# Minibinder mutations against a Streptomyces aminotransferase

The target is a DegT/DnrJ/EryC1/StrS family aminotransferase from Streptomyces, possibly a single domain of it. The binder is a 63-residue, four-helix miniprotein.

Target sequence: MAIGEAGPGPARSGVRPKRLEDAVRDRLGRECVYVPSCRFGLFVALRHWCPPGGRVLMSPVNDDVVLFVVLAAGLRPVQAPLHPFDASIDADAVPDETWGSLSAVLTTNLYGNPDPAPGLRARCDALGIPLFEDGAHAIGSEVGGRPVGAWGDASVFSLSKHAGARTGGILALANPDRSTAVREACAALLAP

Starting binder: MKRRRIKEIFKKLKDDFKEYKDETGSMNEAVEYLYKKHPGDFKELIEIIEINPKEVFRDIFDI

Predicted starting complex, target first:
């Protein structure tokens, strides 16, 4: 029972991936695209929404690999100021000229301590730029009365971080009309 | 496209980034440092990802 792979090998056994995919879909109410990994999904979203050289506001306390995904997408990370107590993004501390230079905002949503999505969503809406949510470790978390992953234009989740889950990730989309283009972008990147 | 070369480039860039960021406290300065110190390696990593992203993400993320 392998997903997208020949043979099961050392892959984790289990039937939980379908339940987890369904749970994420039901919880978020969003179109979900299965991807090889959370980080692959993020790469696709960044490339789909952002122009080359675009600037992405993101937390300096991310896993460094996430930063390299942003760089690999041809984008420039911009360090977000953080609240000292909980290390969430301090949106009010971002200078107005910085806001005006951004192509996107990416949240980190550290364990039990989500970034302030309501305010970030409002800023992104006012500027006409996408908000992305990295929810790799935040399935089940909420902020502003909604699940983490239900605020952004796109959000990503890791299936491999859960016991019994098959490998992979989910790329969830606020606008289902993007599903075809996103799936085509994924397919093009995975082609031999 | 060799898996060993992809891993070597990525490890070098990641280690240098982390060391510089830890010393300066600045993600932005660390990014600029990488562009200046390793422009060829960075360009090659992007090109490899464009050609064979499945291998890169598999080898990096063990998924």
């Amino acid at each position: 029972m392998a997903i997208g792979e020949a043979g099961p090998g050392p892959a984790r056994s289990g039937v939980r991936p379908k339940r987890l995919e369904d749970a994420v879909r039901d919880r978020l109410g969003r179109e979900c695209v299965y991807v090889p990994s959370c980080r692959f999904g993020l790469f696709v979203a960044l490339r789909h929404w952002c122009p080359p050289g675009g600037r992405v506001l993101m937390s300096p306390v991310n896993d460094d690999v996430v930063l390299f995904v942003v760089l690999a997408a041809g984008l420039r990370p911009v360090q977000a100021p953080l609240h000292p107590f909980d290390a969430s993004i301090d949106a009010d501390a971002v200078p107005d000229e910085t806001w005006g230079s951004l192509s996107a905002v990416l949240t980190t949503n550290l364990y039990g301590n989500p970034d302030p999505a309501p305010g970030l969503r409002a800023r992104c809406d006012a500027l006409g730029i996408p908000l992305f949510e990295d929810g790799a470790h935040a399935i089940g978390s909420e902020v502003g009365g909604r699940p983490v992953g239900a605020w952004g234009d796109a959000s990503v989740f890791s299936l491999s971080k859960h016991a019994g889950a098959r490998t992979g990730g989910i790329l969830a989309l606020a606008n289902p009309d993007r599903s075809t283009a996103v799936r085509e972008a994924c397919a093009a990147l995975l082609a031999p | 496209m060799k898996r060993r070369r992809i891993k070597e480039i990525f490890k070098k860039l990641k280690d240098d980034f982390k060391e510089y960021k830890d010393e300066t406290g600045s993600m932005n300065e660390a990014v600029e440092y990488l562009y200046k110190k390793h422009p060829g390696d960075f360009k090659e990593l992007i090109e490899i990802i464009e050609i064979n992203p499945k291998e890169v993400f598999r080898d990096i993320f063990d998924i």

The target site is largely helical, with hydrophobic residues such as Phe40, Phe43, Leu67, Phe68, Ala72 and Leu189 alongside the charged Arg47 and Asp64. Strand residues, including Arg76 to Gln79, and nearby loops complete it.

Nothing here is measured in a laboratory: all structures are predicted, and each effect is judged from the computed interface. Every mutant is made from, and compared with, the working design, the best binder so far. Mutated positions always belong to the binder.

## Phe17Asn and Ser26Thr

With Phe17Asn and Ser26Thr together, computed binding goes down. In helix 1, Phe17 lies against target Asp64, Leu67 and Phe68, whereas the small, polar asparagine reaches only Phe68. Loop residue 26 trades a marginal contact with target Gln79 for one with Pro60, and the binder shifts position. Lost aromatic surface is a plausible cause, but the mutations are not separated.

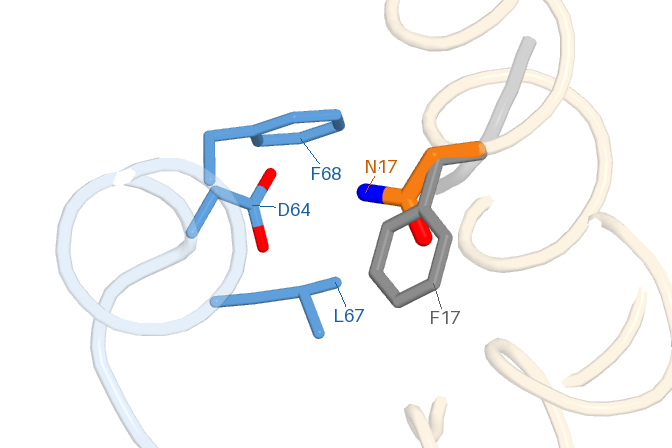
Phe17Asn beside target Asp64, Leu67 and Phe68, with the old side chain gray, the new one orange and target residues blue. Here and below, any dashes link polar atoms that lie close in one sampled model; the description keeps to bonds found in a majority of the models.

## Met27Ala

The Met27Ala mutant is predicted to bind more weakly. From helix 2, Met27 nestles among target Met58, Pro60, Leu67 and Pro77 to Gln79, and its backbone hydrogen-bonds to Gln79. Alanine only grazes Pro60 and Gln79, and the binder moves. A long, flexible hydrophobic side chain appears to anchor this end.

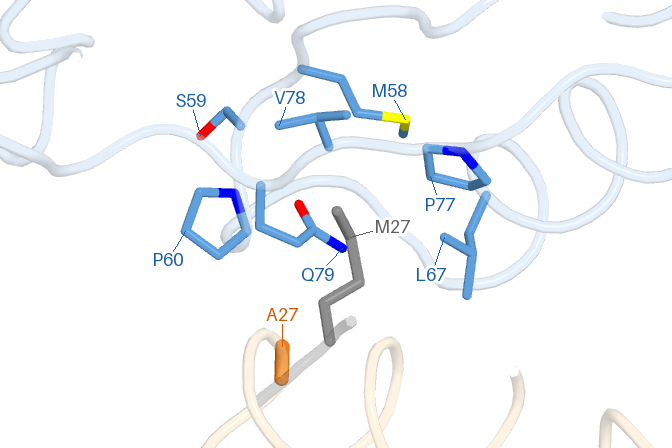
Met27Ala with target Met58, Ser59, Pro60, Leu67, Pro77, Val78 and Gln79.

## Tyr35Asp and Pro53Met

The modelled interface deteriorates with Tyr35Asp and Pro53Met. In helix 2, Asp35 replaces the tyrosine's packing against target Arg76 with a salt bridge. In helix 4, Met53 keeps the proline's contact with target Leu189 and adds Phe40 and Phe43, while binder Met27 loses target Val78. The new contacts bring no net benefit, and either mutation could be responsible.

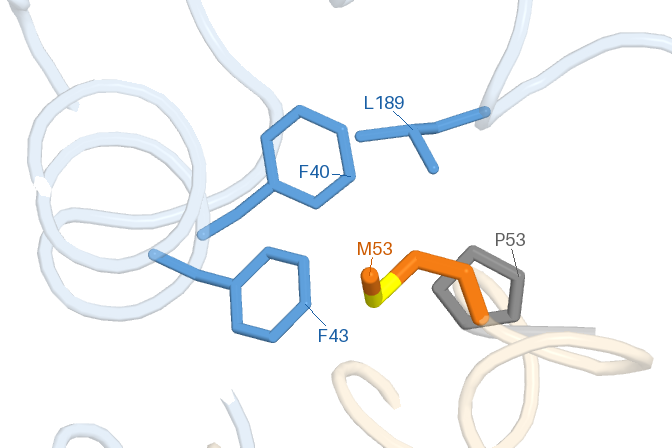
Pro53Met with target Phe40, Phe43 and Leu189.

## Phe10Met

Phe10Met lowers computed binding. Both side chains reach target Phe68 from helix 1, but binder Met27 loses target Met58 and Val78, and binder Phe57 loses target Arg39. A rigid ring may seat the helix against Phe68 better than a flexible chain does.

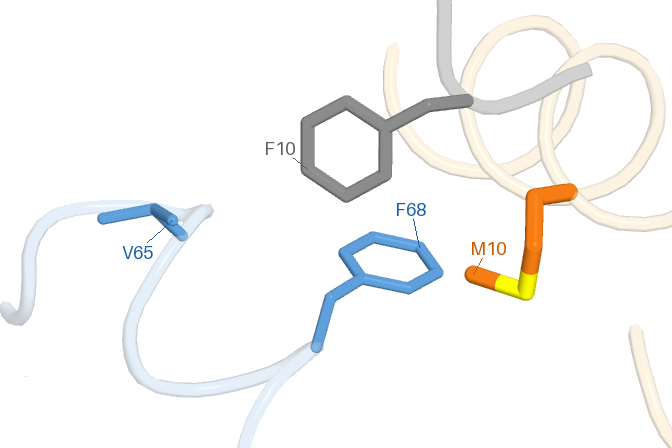
Phe10Met with target Val65 and Phe68.

## Phe10Tyr

With Phe10Tyr the modelled interface improves, and this mutant becomes the working design. Tyrosine keeps the aromatic contact with target Phe68, consistent with a preference for a ring here. The contacts are unchanged and do not reveal what the hydroxyl adds.

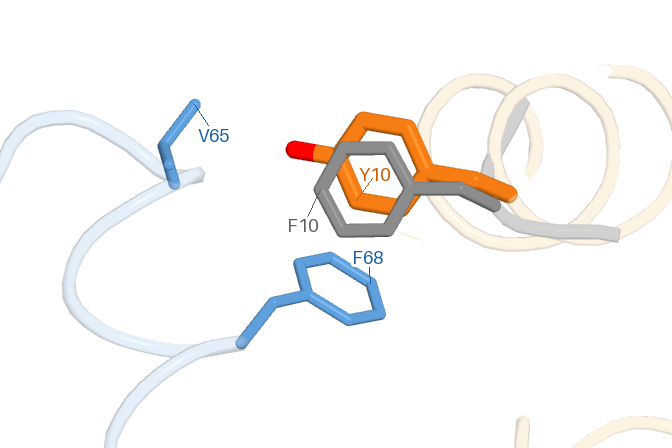
Phe10Tyr with target Val65 and Phe68.

## Pro53Ala

Computed binding falls sharply with Pro53Ala. Alanine still touches target Leu189, although binder Val31 loses target Leu67. Proline restricts the backbone near the start of helix 4, so its shape may matter more than its contact.

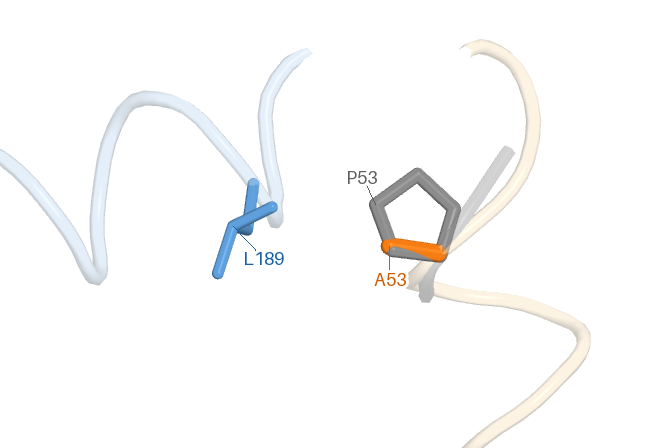
Pro53Ala with target Leu189.

## Ile60Val

The Ile60Val mutant is predicted to bind more weakly. Neither side chain makes lasting contact with the target from this helix 4 position, yet the salt bridge between binder Glu50 and target Arg47 disappears. Removing a methylene may loosen the binder's internal packing.

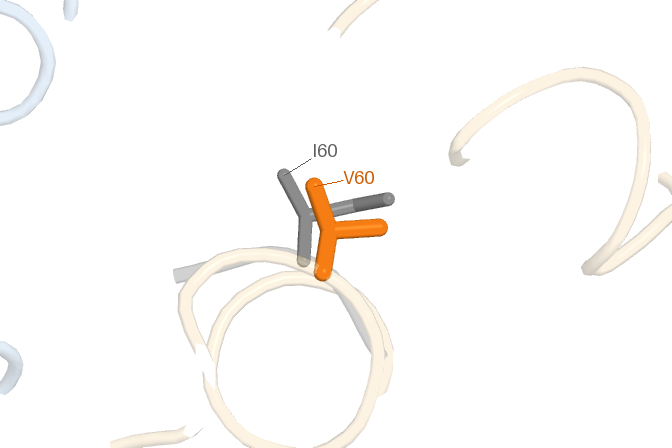
Ile60Val, with no target residue near enough to draw.

## Val56Tyr

Val56Tyr makes the modelled interface deteriorate markedly. Position 56, also in helix 4, stays clear of the target with either residue. Binder Phe57 loses target Arg39 and binder Val31 loses target Leu67, while the binder's terminal Ile63 gains contacts. The bulky ring may disturb how the helices fit together.

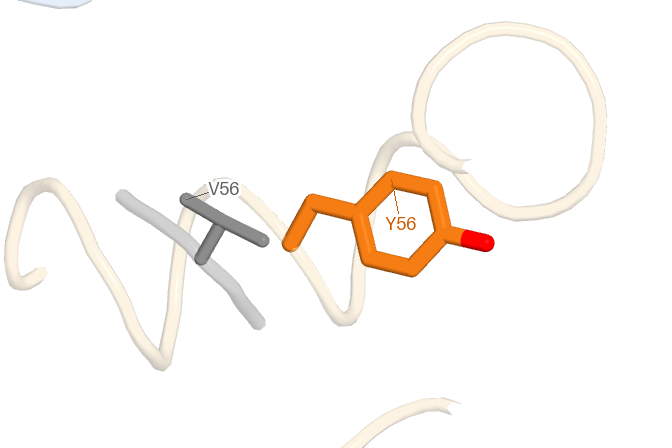
Val56Tyr, with no target residue close enough to show.

## Lys54Arg

Computed binding goes down with Lys54Arg. Both residues are positively charged and rest against target Leu190 from helix 4. No contact changes to explain the decline.

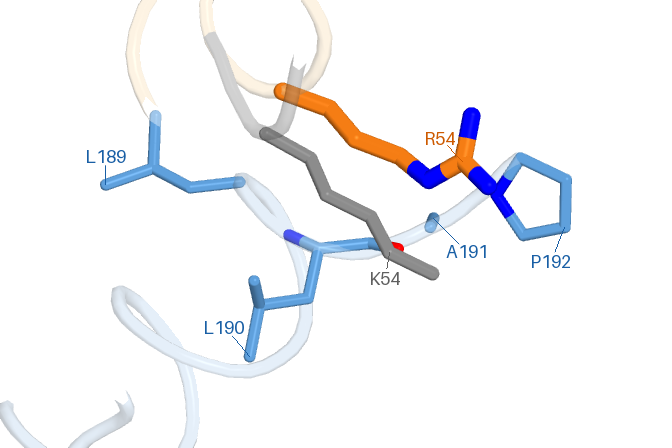
Lys54Arg with target Leu189, Leu190, Ala191 and Pro192.

## Glu50Ile and Val56Tyr

Combining Glu50Ile with Val56Tyr gives a mutant predicted to bind much more weakly. In helix 3, isoleucine still touches target Arg47 but cannot form the glutamate's salt bridge, and Tyr56 again stays off the target. Val56Tyr alone causes a large drop, so the cost of losing the salt bridge is unknown.

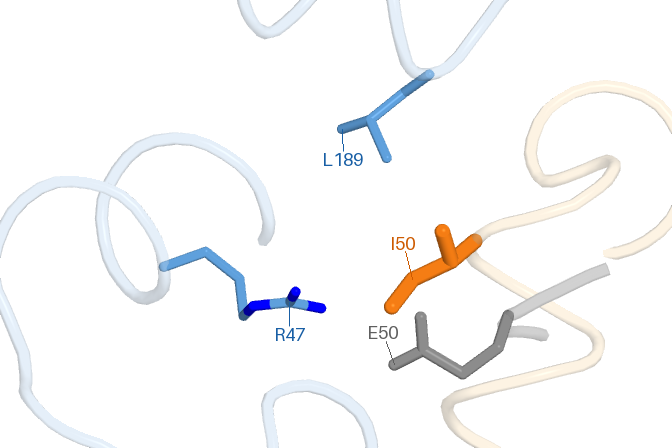
Glu50Ile with target Arg47 and Leu189.

## Lys14Ser

Lys14Ser sends computed binding steeply down. Serine, like lysine, touches target Phe68 from helix 1. It is shorter, uncharged and less favorable to helices, but the contacts themselves offer no explanation.

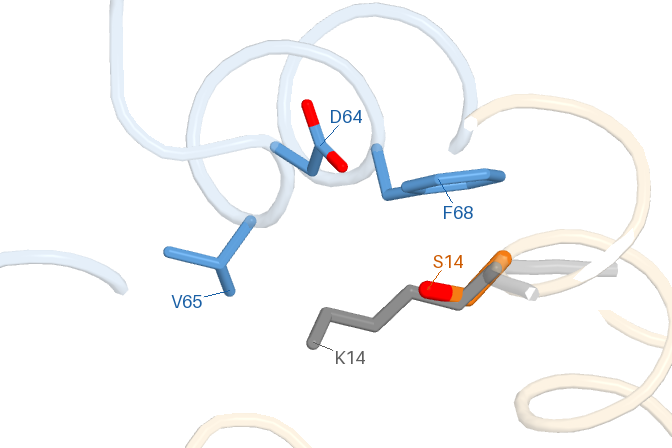
Lys14Ser with target Asp64, Val65 and Phe68.

## Ile46Ala

The modelled interface deteriorates greatly with Ile46Ala. In helix 3, Ile46 only brushes target Leu71, and alanine only brushes Ala72. Further away, the salt bridge from binder Lys21 to target Asp64 breaks, though new contacts appear elsewhere. The isoleucine's bulk probably supports the arrangement of the helices.

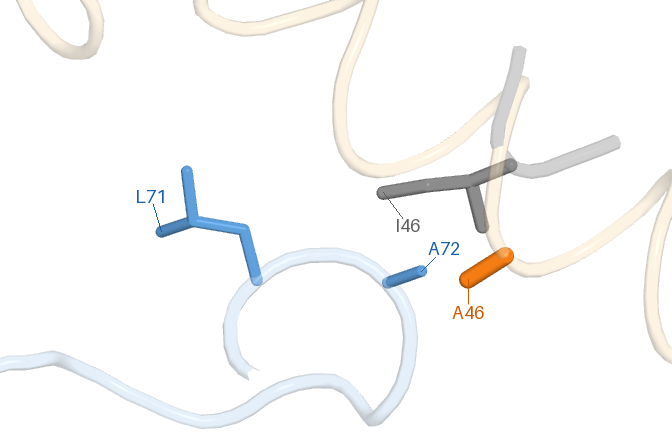
Ile46Ala with target Leu71 and Ala72.

## Tyr35Leu

The Tyr35Leu mutant is predicted to bind more tightly and becomes the working design, with Tyr10 retained. Leucine takes over the contact with target Arg76, where a compact hydrophobic group may suit the aliphatic part of the arginine. Binder Val31 loses target Leu67 here too, so that loss alone is a poor explanation for the earlier declines.

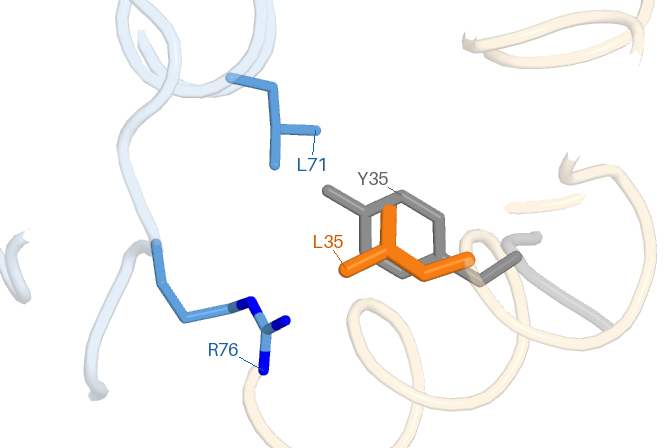
Tyr35Leu with target Leu71 and Arg76.

## Ile60Val with Leu35 in place

On the new working design, Ile60Val reduces computed binding. The position remains off the target, but hydrogen bonds from the backbone of binder Phe61 to target Arg39 and from binder Asp62 to target Ser37 are lost. This again suggests an indirect, supporting role for the isoleucine.

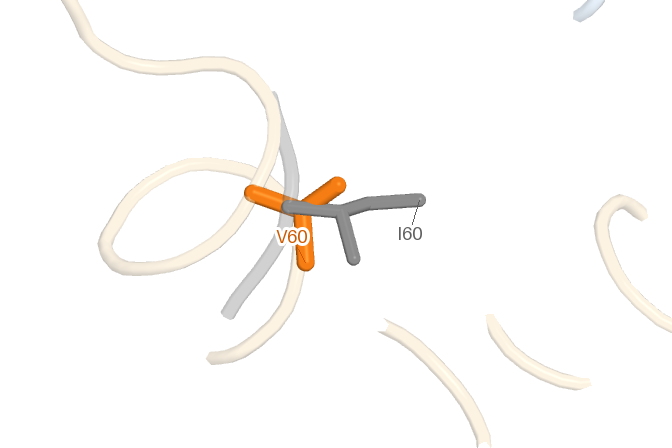
Ile60Val, with no target residue within drawing range.

## Phe17Tyr and Ile46Ala

Phe17Tyr and Ile46Ala together make computed binding drop heavily. Tyr17 preserves the contacts with target Asp64, Leu67 and Phe68. Ile46 lies against target Ala72 in this working design, whereas alanine hardly reaches it, and binder Lys21 again loses its salt bridge to target Asp64. The pattern resembles Ile46Ala alone, leaving the effect of Tyr17 unresolved.

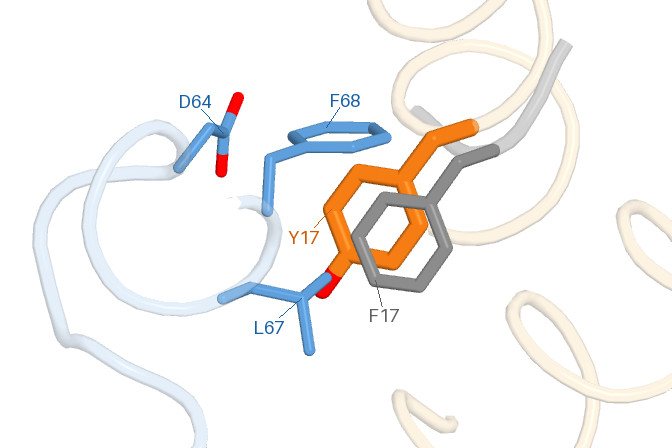
Phe17Tyr with target Asp64, Leu67 and Phe68.

## Lys14Ser with Leu35 in place

In this background, Lys14Ser yields a mutant predicted to bind more weakly. The contact with target Phe68 persists, and the backbone of binder Asn28 gains a hydrogen bond to target Gln79. However, binder Phe61 loses target Ala72 and binder Asp62 loses its bond to target Ser37, suggesting a looser fit at the binder's C-terminus.

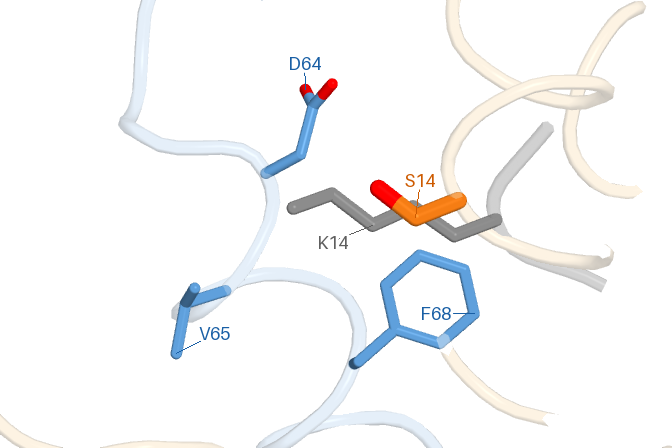
Lys14Ser beside target Asp64, Val65 and Phe68.

## Lys14Ser and Phe42Ile

When Lys14Ser is paired with Phe42Ile, computed binding goes up, and both mutations enter the working design. Ser14 still touches target Phe68, while in helix 3 isoleucine only skims target Leu71, which Phe42 lay against. Binder Leu45 now meets target Ala72, binder Lys54 hydrogen-bonds to the backbone of target Leu190, and the extra bond from binder Asn28 to target Gln79 recurs.

Because Lys14Ser alone is unfavorable in the same background, Phe42Ile makes the difference, perhaps by letting helix 3 settle closer. Whether it would help without Ser14 is untested.

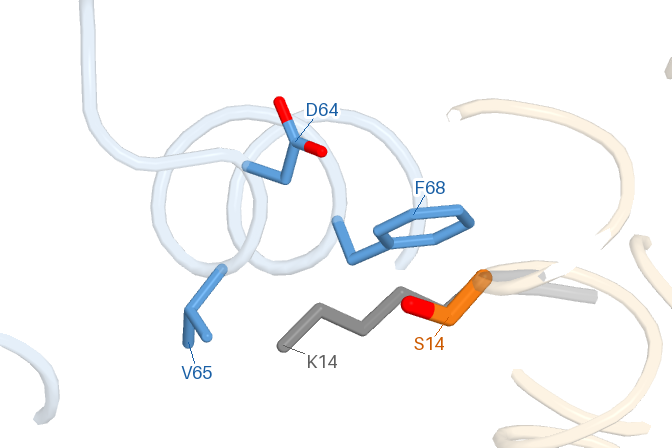
Lys14Ser near target Asp64, Val65 and Phe68.

## Val56Tyr with Ser14 and Ile42 in place

Adding Val56Tyr to this working design makes the modelled interface deteriorate. Tyr56 makes no stable target contact, but binder Leu45 and Ile49 both lose target Ala72, and the hydrogen bond from binder Lys54 to target Leu190 goes. Crowding within the binder remains the likely cause.

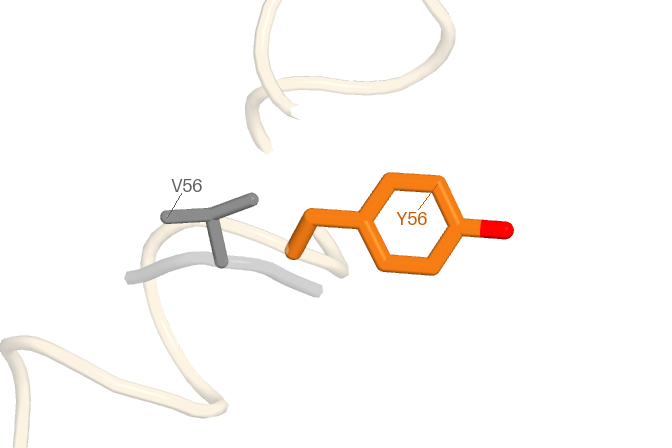
Val56Tyr, with no target residue nearby to display.

## The resulting design

The best design carries Phe10Tyr, Lys14Ser, Tyr35Leu and Phe42Ile. It is predicted to bind much more tightly than the starting binder, and its interface is modelled with confidence.

Final binder: MKRRRIKEIYKKLSDDFKEYKDETGSMNEAVEYLLKKHPGDIKELIEIIEINPKEVFRDIFDI

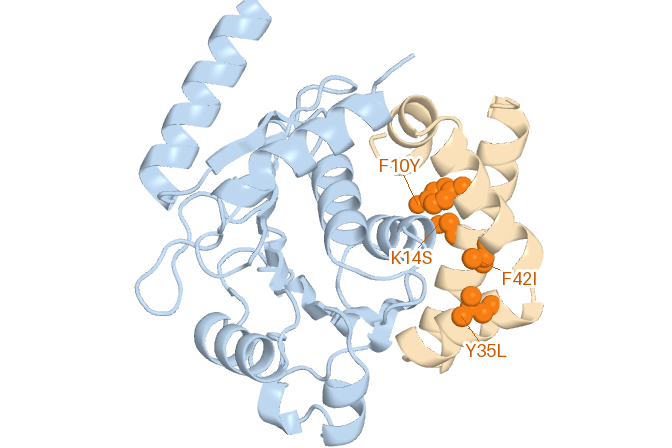
The final complex, with the target pale blue, the binder pale orange and side chains that differ from the start as orange spheres.

## What the predictions favor

The predictions favor broad hydrophobic coverage of the site. Around target Phe68, they prefer a ring at binder position 10, with tyrosine the best tried, and probably a ring at 17. Binder position 27 needs a long hydrophobic side chain like methionine to fill the space between target Pro60, Leu67 and the strands, and leucine at 35 suits target Arg76. Binder Leu45, Ile46 and Ile49 surround target Ala72, while binder Phe57 and Phe61 cover the region from target Arg39 and Phe40 to Val65 and Val69.

Salt bridges join binder Lys21, Glu32 and Glu50 to target Asp64, Arg76 and Arg47, respectively, though none is tested in isolation.

Binder positions with little direct contact matter as well. The models favor keeping Ile46, Pro53, Lys54, Val56 and Ile60, and they accept Ser14 only alongside Ile42. The changes to avoid are alanine at 27, 46 or 53, methionine at 10, arginine at 54, a bulky ring at 56 and a shorter side chain at 60.